The target is a DUF3850 domain-containing protein from an unclassified Collinsella.

Target sequence: MTKSTVATLKIRPSIFDLIRKGIKEYEIRDSSLEGVDIICYLDSETGAFLGSFTVDGVERVGRSADQQTIERSGVNVDTFFELFPPASVGGPDALWVAKLQKPVDINDALGIG

Starting minibinder sequence: MIIAKREKEDEEKGLISIAEIYKDKDGNFYLAVTVKDKKTGKVVYDLELKLKSDFLEDLDKPEIEFWLDLGEKIVERFIKLRR

All structures and binding outcomes here are predictions drawn from modelled interfaces, not measurements.

## Variant 1

Q: Should I expect changing the binder's tryptophan 67 to aspartate and arginine 77 to glycine to leave binding intact?

A: No, predicted binding becomes far worse, and the starting sequence remains the working design. Trp67 packs against target Val6 and Thr8, while Arg77 rests on target Asn107 and Ile112 and forms a salt bridge with Asp108. The variant cannot be placed reliably. Stripping two large side chains from the binder's helix probably costs packing, and glycine may also loosen the helix.

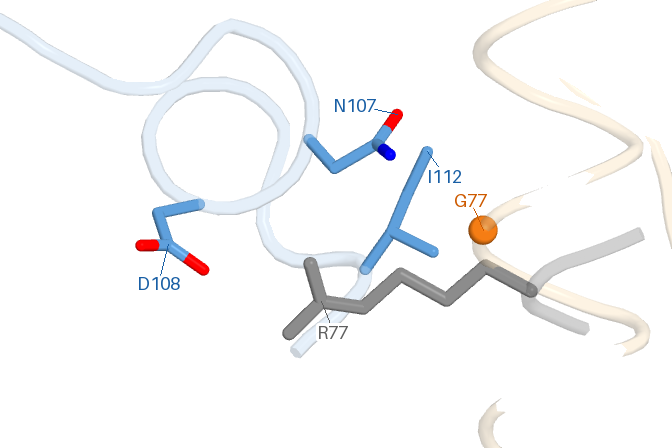
Arginine 77 to glycine beside target Asn107, Asp108 and Ile112, with the old side chain gray, the new one orange and target residues blue. Each close-up shows one of several predicted models, with close polar atoms joined by dashes; the text follows the consensus of the predictions, so the two can differ.

## Variant 2

Q: How is the predicted favourability of binding affected by aspartate 54 to glutamate with isoleucine 74 to serine?

A: It is essentially unaffected, and the working design stays. In the binder's loop, Glu54 keeps the salt bridge to target Arg29 and the hydrogen bond to Lys10's backbone, but gives up a backbone bond with Thr8 and packing on Leu9. On the helix, Ser74 still touches target Ile112. Retaining the negative charge may be what makes the longer loop residue tolerable.

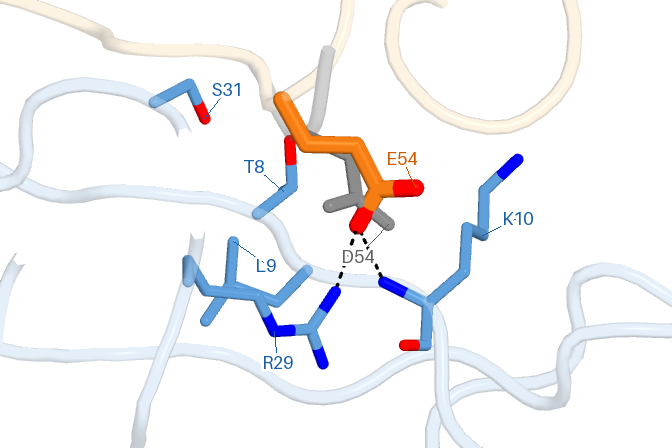
Aspartate 54 to glutamate, with target Thr8, Leu9, Lys10 and Arg29.

## Variant 3

Q: Is phenylalanine 66 to methionine with arginine 77 to lysine predicted to improve binding, or is it a liability?

A: It is a large liability, and both substitutions are dropped. Phe66 reaches from the binder's helix into a patch formed by target Thr8, Cys40, Leu42 and Phe49. Flexible methionine may fill it less well than a flat ring, and lysine keeps Arg77's charge without its broad hydrogen-bonding tip. No dependable model of the complex emerges to check either idea.

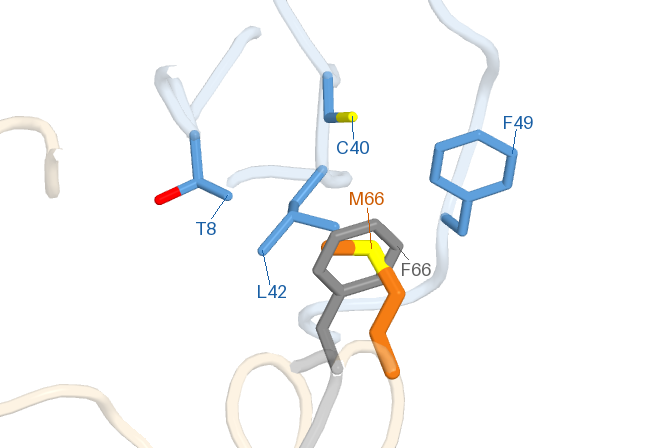
Phenylalanine 66 to methionine, with target Thr8, Cys40, Leu42 and Phe49.

## Variant 4

Q: Should I expect lysine 52 to valine with phenylalanine 66 to tryptophan to change binding?

A: Yes, for the worse in the prediction, so neither is kept. Lys52 lies on the binder strand that pairs with target Val6 and Thr8. It packs on target Thr5, Ala7 and Val36 and hydrogen-bonds to the backbone of Ser32 and Glu34. The variant's placement is uncertain, but valine may be too short here, and tryptophan may crowd the patch that holds Phe66.

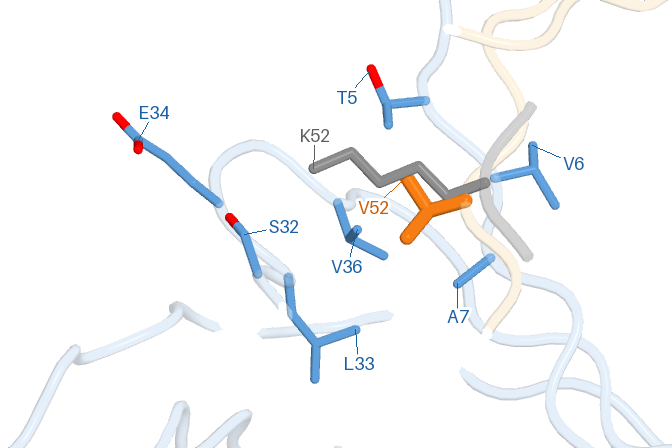
Lysine 52 to valine, with target Thr5, Ala7, Ser32, Glu34 and Val36.

## Variant 5

Q: What happens to the computed favourability of binding with leucine 49 to methionine and glutamate 63 to glutamine?

A: It goes down, and the working design stands. Leu49, on the binder's strand, packs against target Leu110, and Glu63, on its helix, hydrogen-bonds to target Thr8. Glutamine can still form hydrogen bonds, but losing the charge near target Lys10 may matter. Without a trustworthy bound structure, the methionine could equally be responsible.

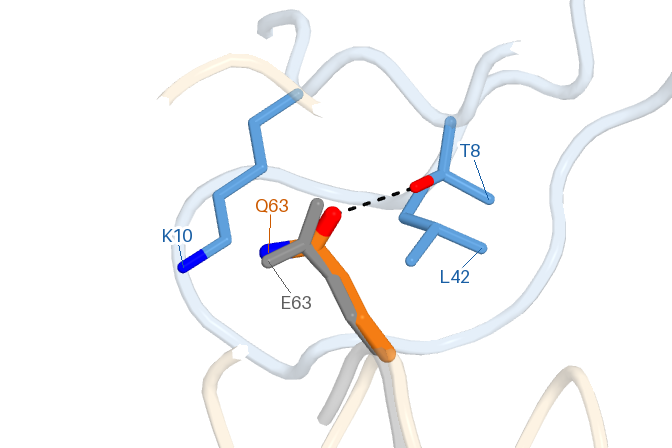
Glutamate 63 to glutamine, with target Thr8, Lys10 and Leu42.

## Variant 6

Q: Does lysine 50 to arginine with aspartate 54 to proline help or hinder predicted binding?

A: It hinders binding, and the pair is set aside. The binder's Lys50 pairs with target Ser4 and Val6 through its backbone, which arginine could also do. Proline, however, has neither a backbone NH nor the charge that Asp54 offers target Arg29. That makes it the likelier cause, although the complex is too uncertain to show this.

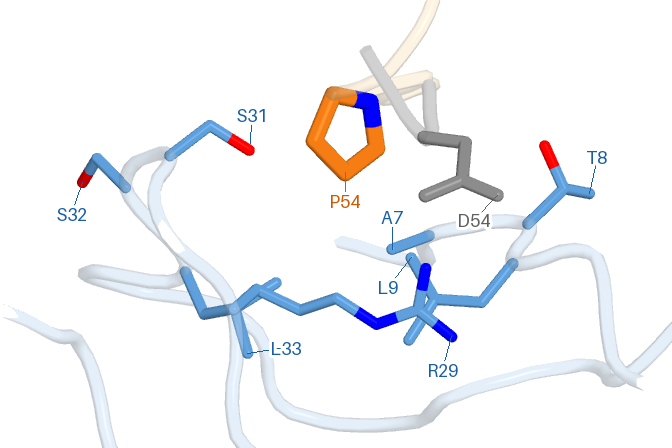
Aspartate 54 to proline, with target Thr8, Leu9 and Arg29.

## Variant 7

Q: Should I expect binding to stay the same after phenylalanine 55 to methionine and phenylalanine 66 to tyrosine?

A: No, it is predicted to be much weaker, and the working design is unchanged. Phe55, in the binder's loop, leans on target Arg29, while Phe66 occupies the mostly nonpolar patch around target Leu42. Tyrosine could bury a hydroxyl there without a partner. No convincing binding arrangement is found, so the separate effects are unknown.

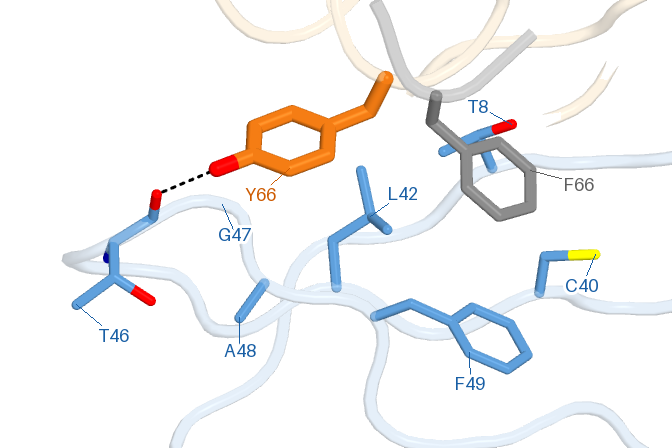
Phenylalanine 66 to tyrosine, with target Thr8, Cys40, Leu42 and Phe49.

## Variant 8

Q: How does the modelled favourability of binding respond to glutamate 63 to arginine with leucine 70 to phenylalanine?

A: It falls, and neither substitution carries forward. The binder's Glu63 bonds to target Thr8, and Leu70 packs on target Ile106. Arginine brings a positive charge near target Lys10, where repulsion is plausible, and phenylalanine adds bulk. The new contacts cannot be modelled with confidence.

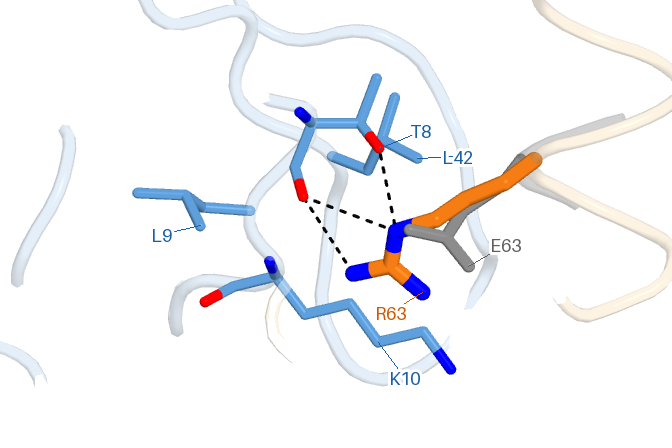
Glutamate 63 to arginine, with target Thr8, Lys10 and Leu42.

## Variant 9

Q: Is leucine 70 to tyrosine with arginine 77 to glutamine an expected gain or a liability?

A: Neither; predicted binding is about the same, so the working design stays. The binder's Tyr70 hydrogen-bonds to the backbone of target Ile106 and extends its packing to Asn107 and Leu110. Gln77 loses the salt bridge to target Asp108 and only grazes Asn107 and Ile112. A gain at one position may offset a loss at the other.

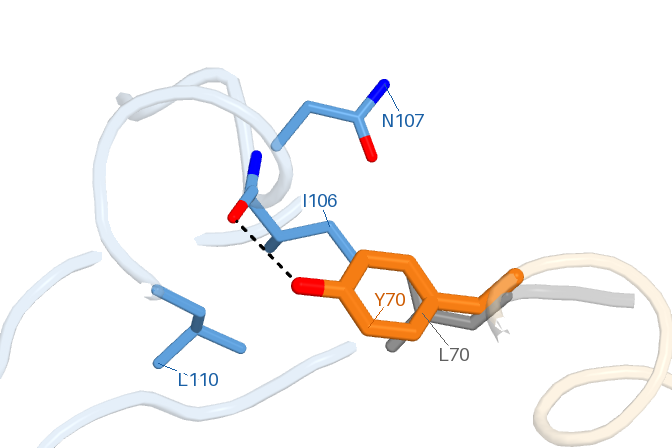
Leucine 70 to tyrosine, with target Ile106, Asn107 and Leu110.

## Variant 10

Q: Should I expect leucine 51 to tyrosine with tryptophan 67 to threonine to alter binding?

A: Yes, it is predicted to weaken, and both are discarded. Leu51, on the binder's strand, only brushes target Val6, whereas Trp67 covers Val6 and Thr8. Threonine probably leaves that surface poorly covered, and the larger Tyr51 may not fit. The variant yields no reliable complex to inspect.

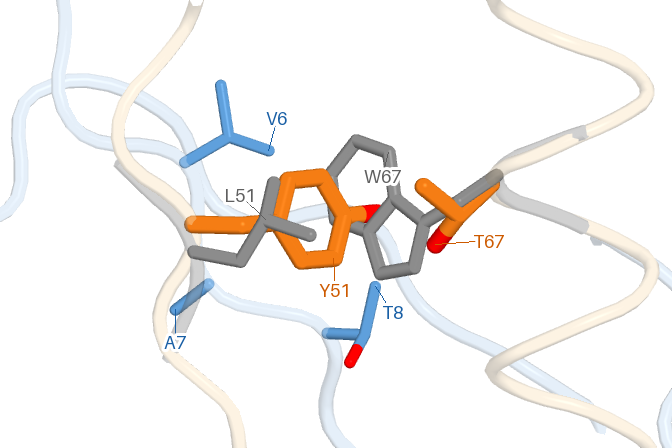
Leucine 51 to tyrosine and tryptophan 67 to threonine, with target Val6, Ala7 and Thr8.

## Variant 11

Q: How is the predicted favourability of binding affected by phenylalanine 55 to leucine with aspartate 60 to glutamate?

A: It goes down, leaving the working design in place. In the binder's loop, Phe55 touches target Arg29 and Asp60 forms a salt bridge with target Lys10. Both substitutions preserve the general chemistry, yet the bound position becomes uncertain. The contacts do not explain why.

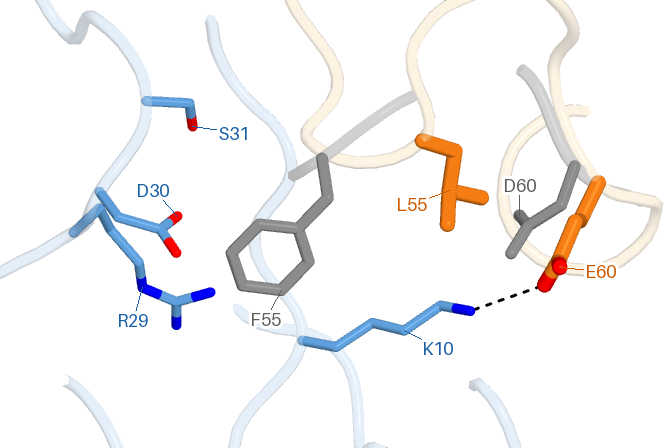
Phenylalanine 55 to leucine and aspartate 60 to glutamate, with target Lys10 and Arg29.

## Variant 12

Q: Does glutamate 63 to aspartate with tryptophan 67 to phenylalanine improve predicted binding, or is it a liability?

A: It improves binding, and both substitutions enter the working design. The binder's Asp63 keeps the hydrogen bond to target Thr8 and adds a salt bridge to Lys10. Phe67 covers target Val6 and Thr8 as tryptophan did, suggesting that a smaller ring suffices. Binder Lys52 loses its bond to the backbone of target Ser32. The new salt bridge is a plausible source of the gain, though it is not tested alone.

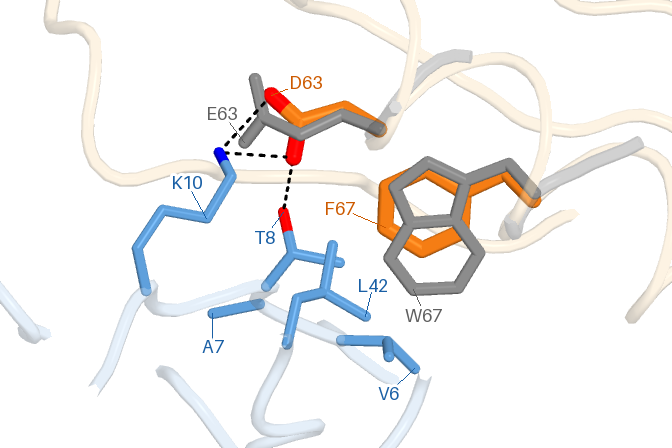
Glutamate 63 to aspartate and tryptophan 67 to phenylalanine, with target Val6, Thr8 and Lys10.

## Variant 13

Q: Should I expect lysine 52 to methionine with lysine 73 to glutamate to leave binding intact, or change it?

A: The prediction changes for the better, and both are carried forward. Met52 preserves the strand pairing and adds packing on target Val36, while losing the bond to Glu34's backbone. On the binder's helix, Glu73 hydrogen-bonds to target Asn107, which lysine hardly reached. Binder Leu47 and Glu48 also engage target Lys3, and Glu48 bonds to Thr2, although binder Leu56 leaves target Ser31. The benefit may be spread across these changes.

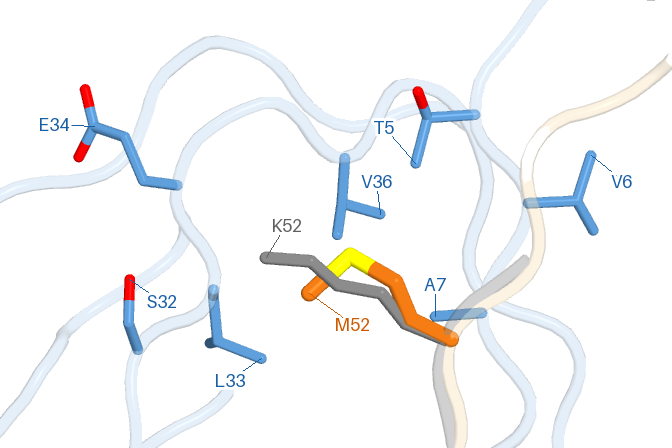
Lysine 52 to methionine, with target Thr5, Ala7, Glu34 and Val36.

## Variant 14

Q: What happens to the computed favourability of binding with methionine 52 to lysine and phenylalanine 55 to asparagine?

A: It goes up, and this becomes the working design. The restored Lys52 hydrogen-bonds to target Ser32 and the backbone of Glu34. In the preceding model, the binder's Phe55 lies against target Ala7, Leu9, Ser31 to Leu33 and Val36; Asn55 merely grazes Lys10, and binder Leu56 returns to Ser31. Contacts alone do not explain a gain despite so much lost packing, though removing the ring may let the loop settle better.

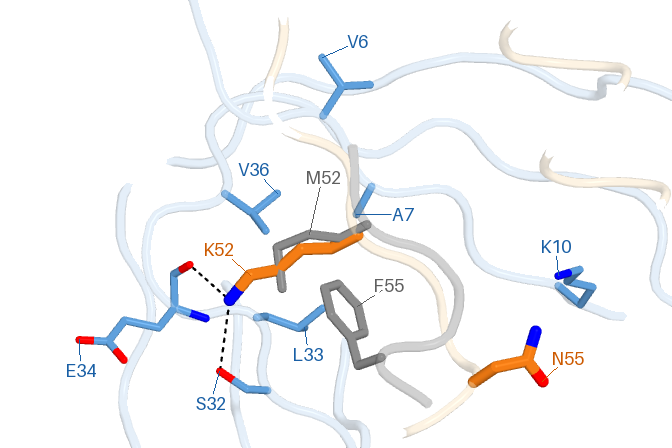
Methionine 52 to lysine and phenylalanine 55 to asparagine, with target Lys10, Ser32, Glu34 and Val36.

## Variant 15

Q: Is aspartate 54 to serine with aspartate 63 to asparagine predicted to help binding or hurt it?

A: It hurts greatly, and the working design keeps both aspartates. Ser54 and Asn63 still bond to target Thr8, but Asp54's salt bridges to Lys10 and Arg29 vanish, as does Asp63's to Lys10. Binder Leu47 and Glu48 also lose their hold on the start of the target chain. Neutral polar groups apparently cannot replace the negative charges facing this basic patch.

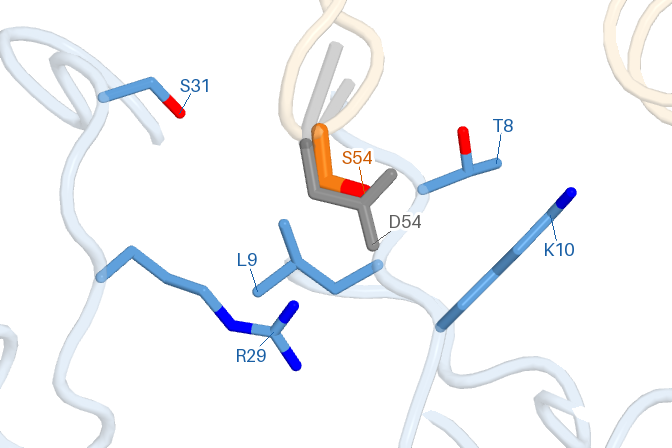
Aspartate 54 to serine, with target Thr8, Leu9, Lys10 and Arg29.

## Variant 16

Q: Should I expect lysine 50 to valine with arginine 77 to valine to change binding?

A: Yes, for the worse as modelled, so neither is adopted. Val50 preserves the backbone pairing with target Ser4 and Val6. Val77 still packs on target Asn107 and Ile112, but loses arginine's salt bridges to Asp105 and Asp108 and its bond to Ile112's backbone. Binder Glu48 trades its hydrogen bonds for a salt bridge to target Lys3. The lost charge pairing at 77 is a likely contributor.

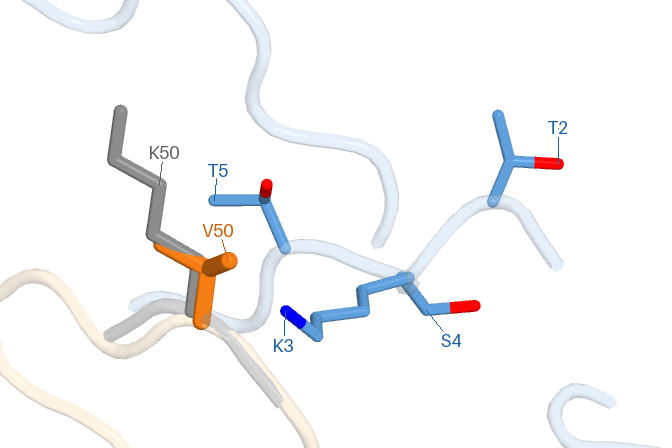
Lysine 50 to valine, with target Lys3, Ser4 and Thr5.

## Variant 17

Q: How is the predicted favourability of binding affected by isoleucine 74 to methionine with leucine 81 to asparagine?

A: It goes down, and the working design stands. On the binder's helix, Met74 still packs on target Ile112, and Asn81 gains a hydrogen bond to the backbone of target Gly113. These local contacts do not account for the decline. It may reflect changes along the binder's strand, where Leu47 leaves target Lys3 and Glu48 again swaps hydrogen bonds for a salt bridge.

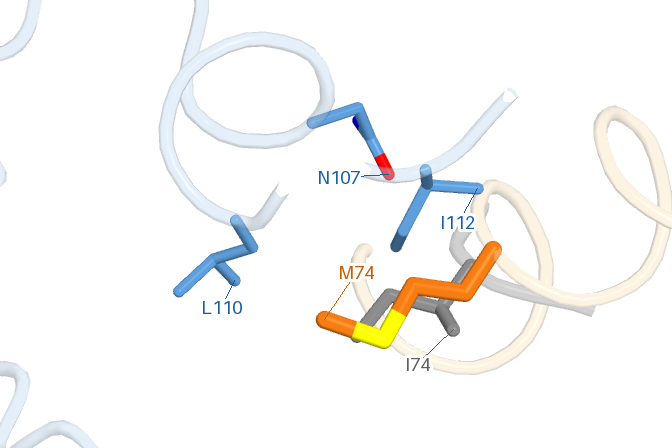
Isoleucine 74 to methionine, with target Asn107, Leu110 and Ile112.

## The resulting design

The best design is variant 14, predicted to bind far better than the start. It carries phenylalanine 55 to asparagine, glutamate 63 to aspartate, tryptophan 67 to phenylalanine and lysine 73 to glutamate.

Final sequence: MIIAKREKEDEEKGLISIAEIYKDKDGNFYLAVTVKDKKTGKVVYDLELKLKSDNLEDLDKPDIEFFLDLGEEIVERFIKLRR

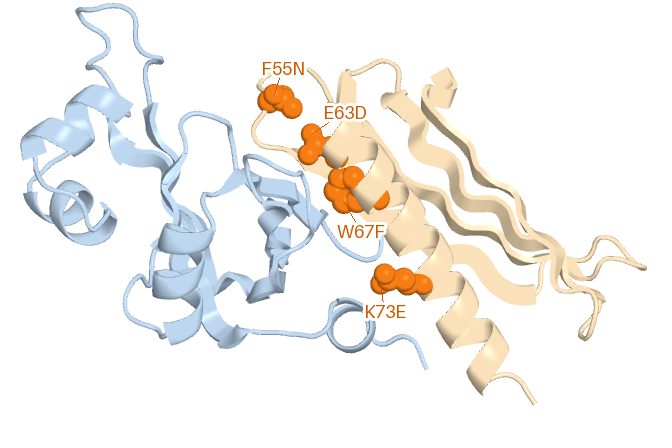
The whole final complex, with the target pale blue, the binder pale orange and side chains that differ from the start as orange spheres.

## What the target wants

The predictions favor a binder strand that pairs its backbone with target Lys3, Ser4, Val6 and Thr8, using binder positions 48, 50, 52 and 54. Position 52 seems to suit a long side chain, either lysine or methionine. Acidic residues at binder 54, 60 and 63 meet target Lys10, and the one at 54 also meets Arg29.

On the binder's helix, the models favor phenylalanine at 66 against target Cys40, Leu42 and Phe49, and an aromatic ring at 67 over Val6 and Thr8. Binder Leu49, Leu70 and Ile74 cover target Leu110, Ile106 and Ile112, respectively. Arg77 complements target Asp105 and Asp108, although glutamine is tolerated alongside Tyr70.

Since every substitution is tested with a partner, the cautions are inferences. The predictions argue against removing the negative charge at binder 54 or 63, replacing Phe66, placing small polar residues at 67, and shortening 52 or 77 to valine.